# A nanobody against the helices, strand and loop of a FeoA protein

The only histidine in this FeoA family protein from Clostridia sat on a helix at one side of the binding site, near hydrophobic residues, an accessible strand and a proline-bearing loop. None of the binders described here was made or assayed, so every structure and outcome is a prediction.

Target sequence: MLLSMVSLGEIKKIKELRGKDSVKSHLQSLGFLPGEKIEVISENPSGIILLIKSTKIAINKAMANKIVVE

Starting nanobody: QVQLVETGGGLVQPGGSLRLSCTASGYTGRVVFLNWVRQAPGKGLEWLSGIDVRSGSTYYVDSVKGRFTISRDNAKNTLYLQMNSLQPDDTAVYFCARQVADDGFGIERLYWGQGTQVTVSS

Co-folded model of the target and the binder:
Amino acid sequence: MLLSMVSLGEIKKIKELRGKDSVKSHLQSLGFLPGEKIEVISENPSGIILLIKSTKIAINKAMANKIVVE
Amino acid sequence: QVQLVETGGGLVQPGGSLRLSCTASGYTGRVVFLNWVRQAPGKGLEWLSGIDVRSGSTYYVDSVKGRFTISRDNAKNTLYLQMNSLQPDDTAVYFCARQVADDGFGIERLYWGQGTQVTVSS
């Protein structure tokens, strides 16, 4: 499922990254790696606040659609 | 390199008021959104209010509209939350968070403070 479809408070694992290689490399540099746990902890008007590797990151829907979780 | 410090928490009786402050120091990059978030004991994070830095628009979750007011003082690098008509279920640790733009990928780094405790009890 896409990260944009994950409900508030759910914990998922990253399955794969989509998009151009530059997008994938950027996500990987921030810790978005297959097998890594990710939790959607909040939403605000600008997007989704999530937790990955103990780091809180805000991400918009377009970028969340580049991240497949299971 | 960025430090966010929340102050202004404390113990208050139901119906009371508190003003929280969050002062940033260090380099933050291009700040695009300012947030207040809280976490009640044993609960997840609850987003409360925010400012879109570019437009100046303010936003509130429905449960705090009319009671809480977000504001800022850019000269002091300070974000404020005026909290009125406080009730026991407003008891939480309150955090400020800054969203700093990335290089166009739609990912924003969040910088968080340590939090300030607000306790509403008789």
């Amino acid at each position: 499922m896409l990260l944009s479809m994950v409900s508030l408070g759910e914990i998922k694992k990253i399955k794969e990254l989509r998009g151009k290689d530059s997008v994938k490399s950027h996500l990987q540099s921030l810790g978005f790696l297959p097998g890594e746990k990710i939790e959607v902890i909040s939403e605000n008007p600008s997007g989704i606040i999530l937790l990955i590797k103990s780091t809180k990151i805000a991400i918009n829907k377009a970028m969340a659609n580049k991240i497949v979780v299971e | 390199q960025v430090q966010l410090v929340e102050t202004g928490g404390g113990l208050v009786q139901p119906g009371g008021s508190l003003r929280l402050s969050c002062t940033a120091s260090g380099y933050t990059g291009r700040v695009v959104f300012l947030n207040w978030v809280r976490q009640a004991p044993g609960k997840g994070l609850e987003w409360l209010s925010g400012i879109d830095v570019r437009s100046g628009s303010t936003y509130y979750v429905d449960s705090v509209k009319g009671r809480f007011t977000i504001s800022r003082d850019n000269a002091k690098n300070t974000l404020y939350l005026q909290m009125n008509s406080l009730q026991p279920d407003d008891t939480a640790v309150y955090f400020c968070a800054r969203q700093v733009a990335d290089d166009g990928f739609g990912i924003e780094r969040l910088y968080w403070g340590q939090g300030t405790q607000v306790t509403v009890s008789s």

Residues are numbered sequentially along each chain, without an antibody scheme. At the start, the binder's CDR3 ran from the target's His26 helix along the Lys56 to Ile59 strand. The target's Asn44 to Ser46 loop met binder residues Phe33, Asn35, Trp47, Tyr59 and Gln99. Each candidate carried substitutions in the baseline, the best binder up to that point.

## CDR3 along the strand

The first candidate combined Glu108Ser and Leu110Val. Glu108 had made a backbone hydrogen bond with target Ala58, while Leu110 had rested against target Ile49, Lys56, Ile57 and Ala58. The pair came out ahead in the prediction and became the baseline. Those contacts survived, Val110 added a backbone bond to Lys56, and binder Trp112 reached Ile49, although binder Ile107 left target Leu27. Valine's preference for strands may have helped, but neither substitution was tested alone.

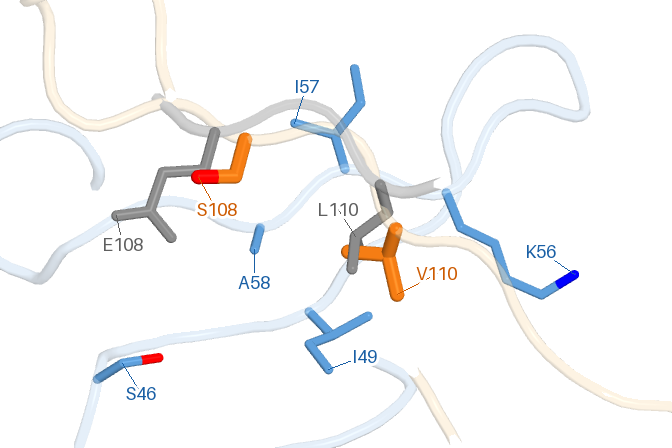
Leu110Val and Glu108Ser, with old side chains gray, new ones orange, and target Ser46, Ile49, Lys56, Ile57 and Ala58 blue. These views use one predicted model apiece and draw its polar contacts as dashes; the text goes by what most predictions agree on, which may be fewer bonds.

Phe105His and Val110Ile altered both the ring lying against target Val23, His26 and Met63 and the valine bonded to target Lys56. This candidate was inferior by the score. His105 only grazed the helices and Ile110 lost the Lys56 contacts. Either loss could have outweighed a new hydrogen bond from binder Asp102 to His26.

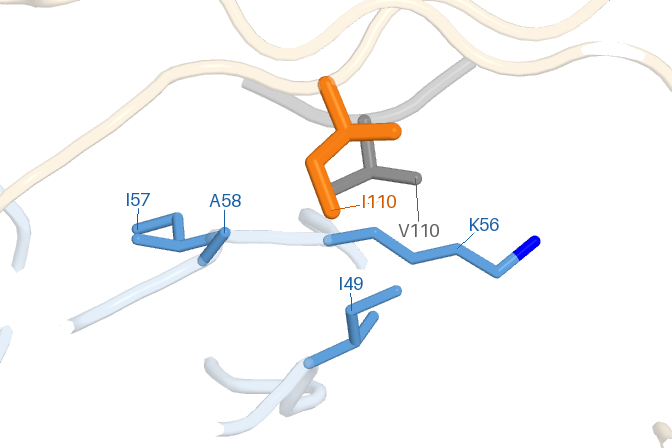
Val110Ile beside target Ile49, Lys56, Ile57 and Ala58.

Ser108Tyr replaced a residue that had met target Ala58 through its backbone alone. It came out behind in the prediction. Tyrosine kept the bond and leaned on Ala58, and binder Ile107 regained target Leu27, so the contacts did not explain the setback.

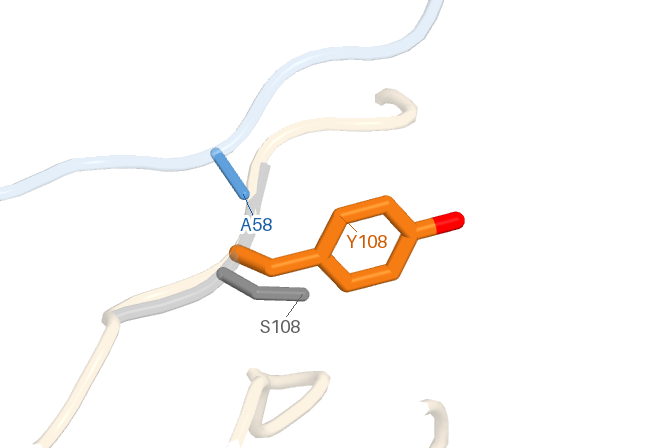
Ser108Tyr next to target Ala58.

## The helical face and its neighbours

Phe105Asn removed the ring that had covered target Val23, His26 and Met63. By the score, it was inferior to the baseline. Asparagine managed only a faint touch on Met63, suggesting that a small polar amide was a poor substitute for a large aromatic beside this partly hydrophobic surface.

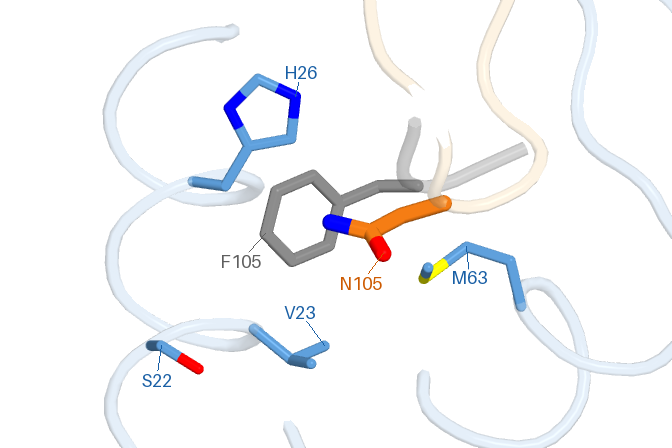
Phe105Asn with target Ser22, Val23, His26 and Met63.

Phe105Thr changed the same ring, alongside Gln99Ala. The glutamine had hydrogen-bonded to target Asn44 and Ser46 and touched Ala58. The prediction put this candidate far behind, and the binder could not be placed reliably. Removing support from the target's loop and helices together was the likely cause, though the share of each remained unknown.

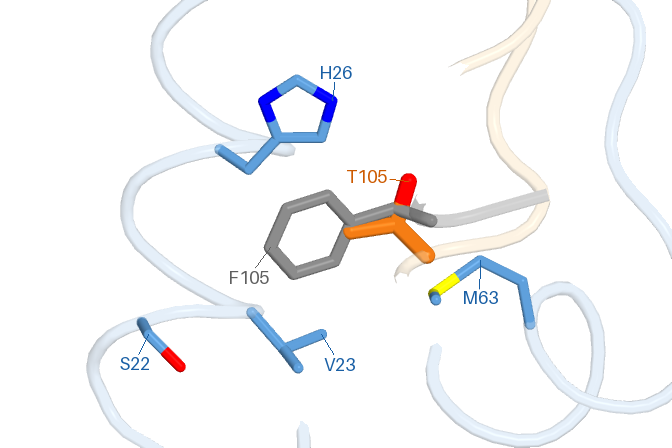
Phe105Thr shown with target Ser22, Val23, His26 and Met63.

Ser108Leu again changed the serine bonded to target Ala58. The result was inferior by the score. Leucine held that bond and added side-chain contact, but binder Gly106 lost its backbone bond to target Asn60. Binder Phe105 traded target Met63 for Ser22, while Ile107 recovered target Leu27. Hydrophobic bulk here may have disturbed the neighbouring stretch of CDR3.

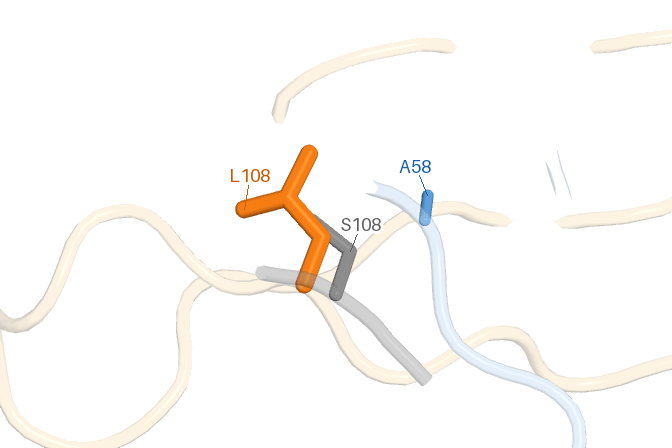
Ser108Leu beside target Ala58.

Phe105Trp and Ser108Ile enlarged both the ring on the target's helices and the serine paired with its Ala58. Together they came out far behind in the prediction. Trp105 lay against target Ser22, Val23 and His26, and Ile108 against target Ala58, Ile59 and Asn60, but the whole binder shifted. Its Phe33 left target Pro45 and Ser46, and its Asn35 switched from target Asn44 to Ser42. The added bulk seemed to be accommodated at the expense of the loop contacts.

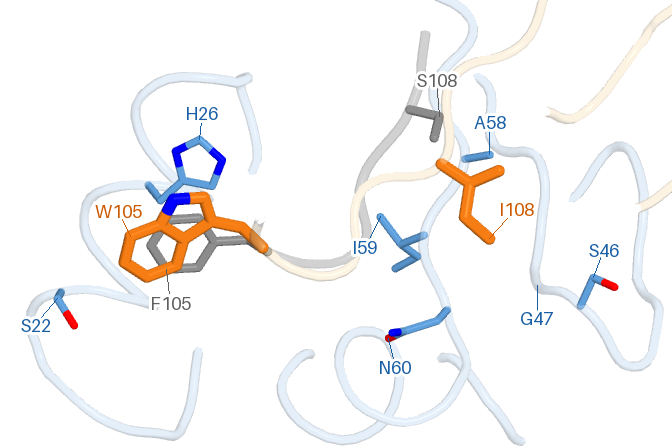
Ser108Ile and Phe105Trp among target Ser22, His26, Ser46, Gly47, Ala58, Ile59 and Asn60.

## The proline loop and the CDR3 turn

Tyr59Val, at the CDR2 residue touching target Pro45, accompanied Phe105Leu, at the ring touching target Val23, His26 and Met63. The combination was inferior by the score. Val59 still met Pro45, whereas Leu105 retained only His26. Losing the ring at 105 was a plausible cost, although the CDR2 change could also have contributed.

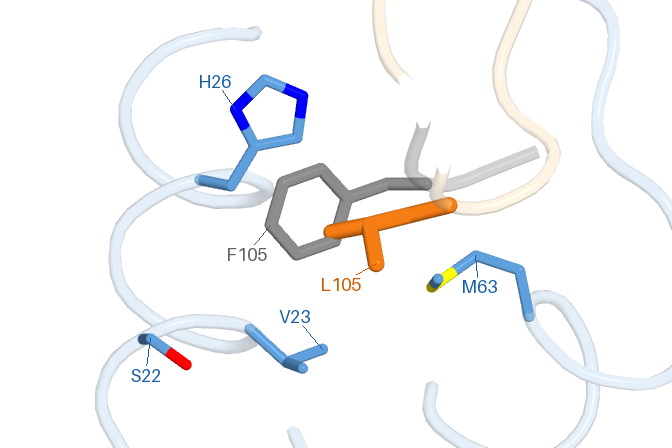
Phe105Leu with target Ser22, Val23, His26 and Met63.

Next came Tyr59Phe and Gly106Asn, at residues that had respectively touched target Pro45 and bonded to the backbone of target Asn60. This candidate was superior by the score, and both substitutions were carried forward. Phe59 stayed on Pro45, while Asn106 lost the bond and only brushed the target. Binder Asp102 gained a hydrogen bond to target His26, Ile107 returned to target Leu27, and Phe105 left target Met63. CDR3 may have settled more favorably, but the two substitutions could not be separated.

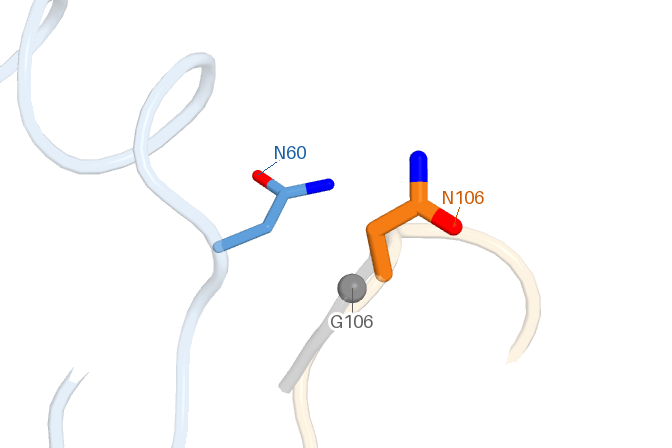
Gly106Asn near target Asn60.

Phe105Tyr added a hydroxyl to the ring, which by then rested on target Val23 and His26. The prediction was about level, and the baseline kept phenylalanine. Tyr105 made no consistent contact, while binder Asn106 settled against target Asn60. A large aromatic thus seemed acceptable even without steady packing, which the contacts alone did not explain.

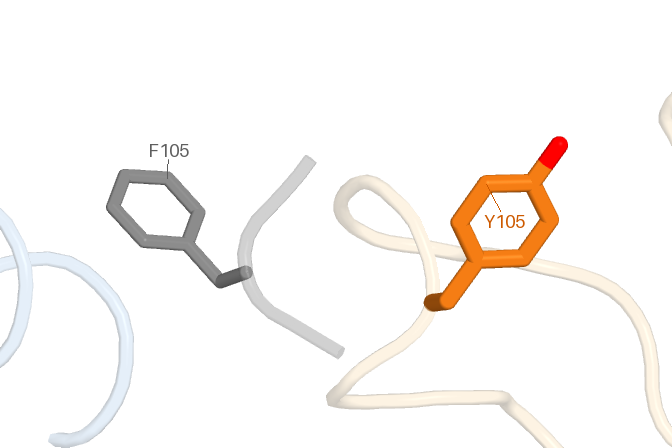
Phe105Tyr, with the old binder overlaid on the new pose and no target residue close enough to draw.

Phe105Leu was then paired with Val110Thr, changing that ring and the valine lying on target Ile49 and Lys56 to Ala58. The pair fell behind in the prediction. Leu105 merely skimmed target Asn60, Thr110 lost target Ile57, and binder Ile107 lost target Leu27. New hydrogen bonds, from Thr110 to the Lys56 backbone and from binder Asn106 to Asn60, apparently did not repay the lost hydrophobic contact.

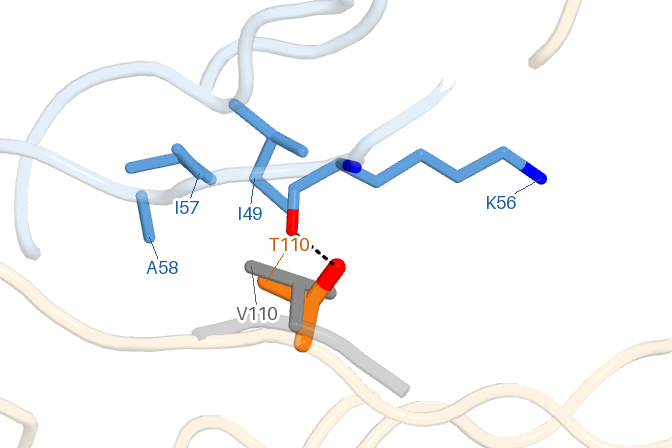
Val110Thr against target Ile49, Lys56, Ile57 and Ala58.

## Around the histidine and the adjoining strand

Asp103Gly removed a CDR3 side chain from a position in only glancing contact with target His26. It came out ahead in the prediction and joined the baseline. Gly103 hardly touched the histidine either, but neighbouring Asp102 gained a hydrogen bond to it through its own backbone. Glycine's flexibility probably allowed that geometry, although removing a negative charge may also have mattered.

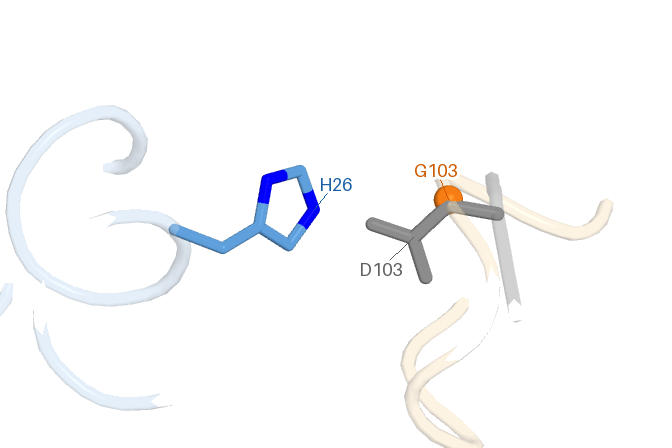
Asp103Gly near target His26.

Ser108Gln lengthened the residue paired with target Ala58. The score was essentially unchanged, so serine stayed. Glutamine preserved the backbone bond and lay against Ala58, while binder Ile107 reached target His26. Set beside tyrosine and leucine, this suggested that extra length was tolerated when flexible and polar.

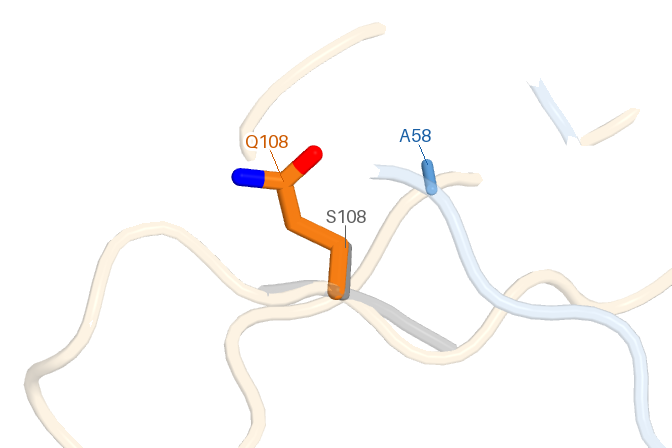
Ser108Gln alongside target Ala58.

Asn106Phe and Arg109Tyr put rings at two loosely engaged positions, the first near target Ala58 to Asn60 and the second near target Leu30 and Thr55 to Ile57. The candidate proved inferior by the score. Phe106 met Asn60, Tyr109 covered Leu30, Thr55 and Ile57, and binder Ile107 also reached Leu30. However, binder Asp102 lost its backbone bond to target His26 and Phe105 left target Ser22, perhaps costing more than the new packing returned.

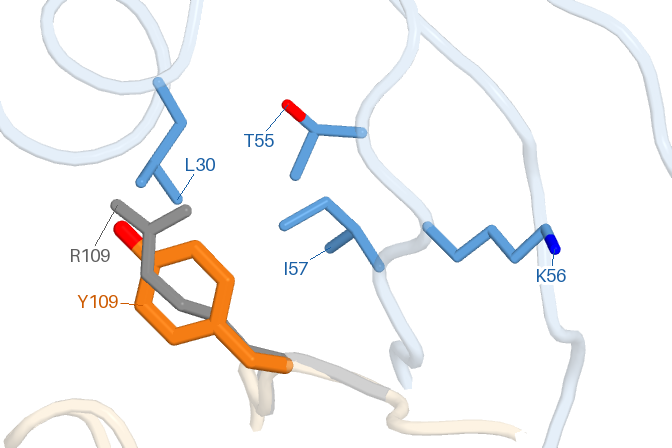
Arg109Tyr with target Leu30, Thr55, Lys56 and Ile57.

Ile107Glu introduced a charge where isoleucine had nestled among target Leu27, Ile59 and Met63. It was far inferior by the score. Glutamate lay instead against target His26, Leu30 and Ile57 and hydrogen-bonded to the histidine, while binder Asp102 lost both its bonds there. The hydrophobic patch probably could not compensate a carboxylate for giving up water.

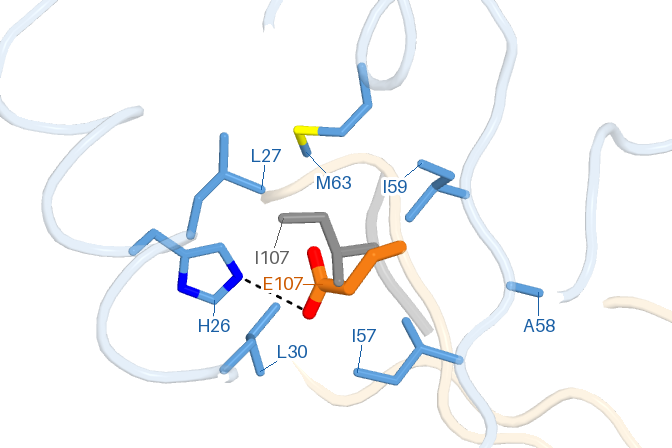
Ile107Glu among target His26, Leu27, Leu30, Ile57, Ala58, Ile59 and Met63.

Gly103Val and Asn106Phe enlarged residues that had only brushed the target, at His26 and around Asn60 respectively. The prediction placed them far behind the baseline. Val103 contacted His26 and Phe106 reached target Met63, but binder Asp102 lost its backbone bond and Phe105 left target Ser22 and Val23. This fitted a need for flexibility at 103, though the phenylalanine may have shared the blame.

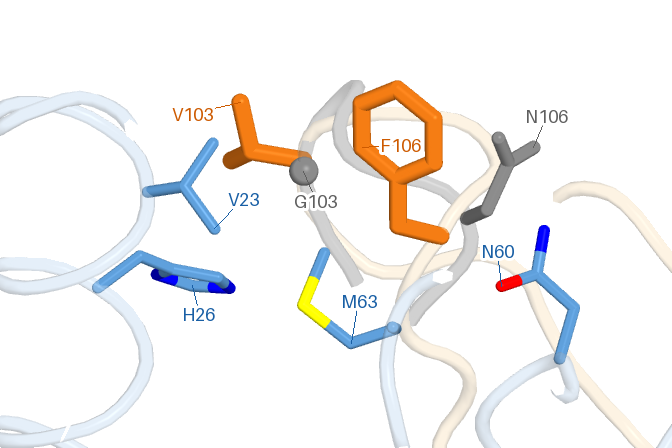
Asn106Phe and Gly103Val with target Val23, His26, Asn60 and Met63.

Val110Ala trimmed the side chain spanning target Ile49, Lys56, Ile57 and Ala58. This single substitution came out far behind in the prediction. Alanine kept Ile49 and Lys56, including the backbone bond, but no longer reached Ile57 or Ala58. Backbone pairing apparently needed a side chain large enough to cover the strand.

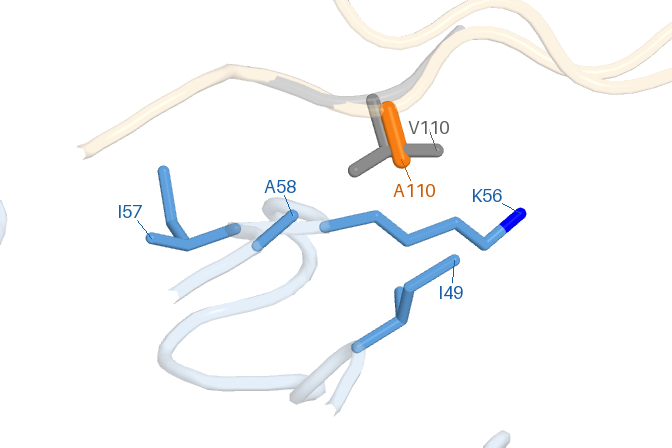
Val110Ala beside target Ile49, Lys56, Ile57 and Ala58.

Val110Ala was also combined with Asn106Gly, shortening both that valine and the asparagine loosely touching target Ala58 to Asn60. This candidate was inferior to the baseline by the score. Ala110 lacked the same contacts as before, while Gly106 restored the backbone bond to Asn60. That bond may explain why the setback was milder than with alanine alone.

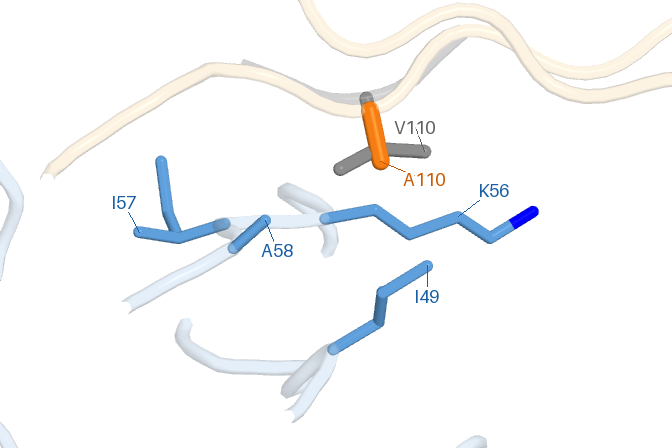
Val110Ala in the double substitution, with target Ile49, Lys56, Ile57 and Ala58.

## The whole interface

The best design carried Tyr59Phe, Asp103Gly, Gly106Asn, Glu108Ser and Leu110Val. It was far superior to the start by the score, and its interface was predicted with confidence.

Final sequence: QVQLVETGGGLVQPGGSLRLSCTASGYTGRVVFLNWVRQAPGKGLEWLSGIDVRSGSTFYVDSVKGRFTISRDNAKNTLYLQMNSLQPDDTAVYFCARQVADGGFNISRVYWGQGTQVTVSS

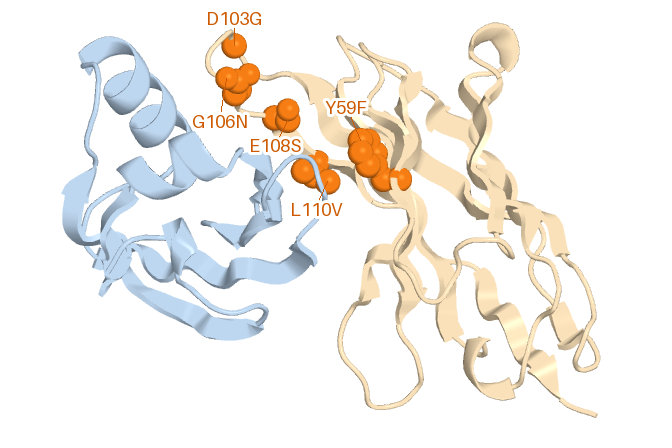
The final complex, with the target pale blue, the binder pale orange and the side chains that differ from the start as orange spheres.

The predictions favored a CDR3 with two hydrophobic anchors, Ile107 against target Leu27, Ile59 and Met63, and Val110 across target Ile49 and the Lys56 to Ala58 strand. Backbone bonds from binder positions 108 and 110 paired with that strand, and serine or glutamine suited 108. Near target His26, the preferred binder had glycine at 103, a hydrogen-bonding Asp102, and phenylalanine or tyrosine at 105. Binder Phe33, Trp47 and Phe59 supplied rings around the target's Asn44 to Ser46 loop, Asn35 and Gln99 supplied hydrogen bonds to it, and Trp112 covered target Ile49 and Lys56, although none of these was varied alone.

The predictions disfavored a negative charge at binder position 107, alanine at 110, a small polar residue at 105 and hydrophobic bulk at 108. Extra packing generally brought no predicted advantage when it displaced the contacts already holding the target's histidine or its proline loop.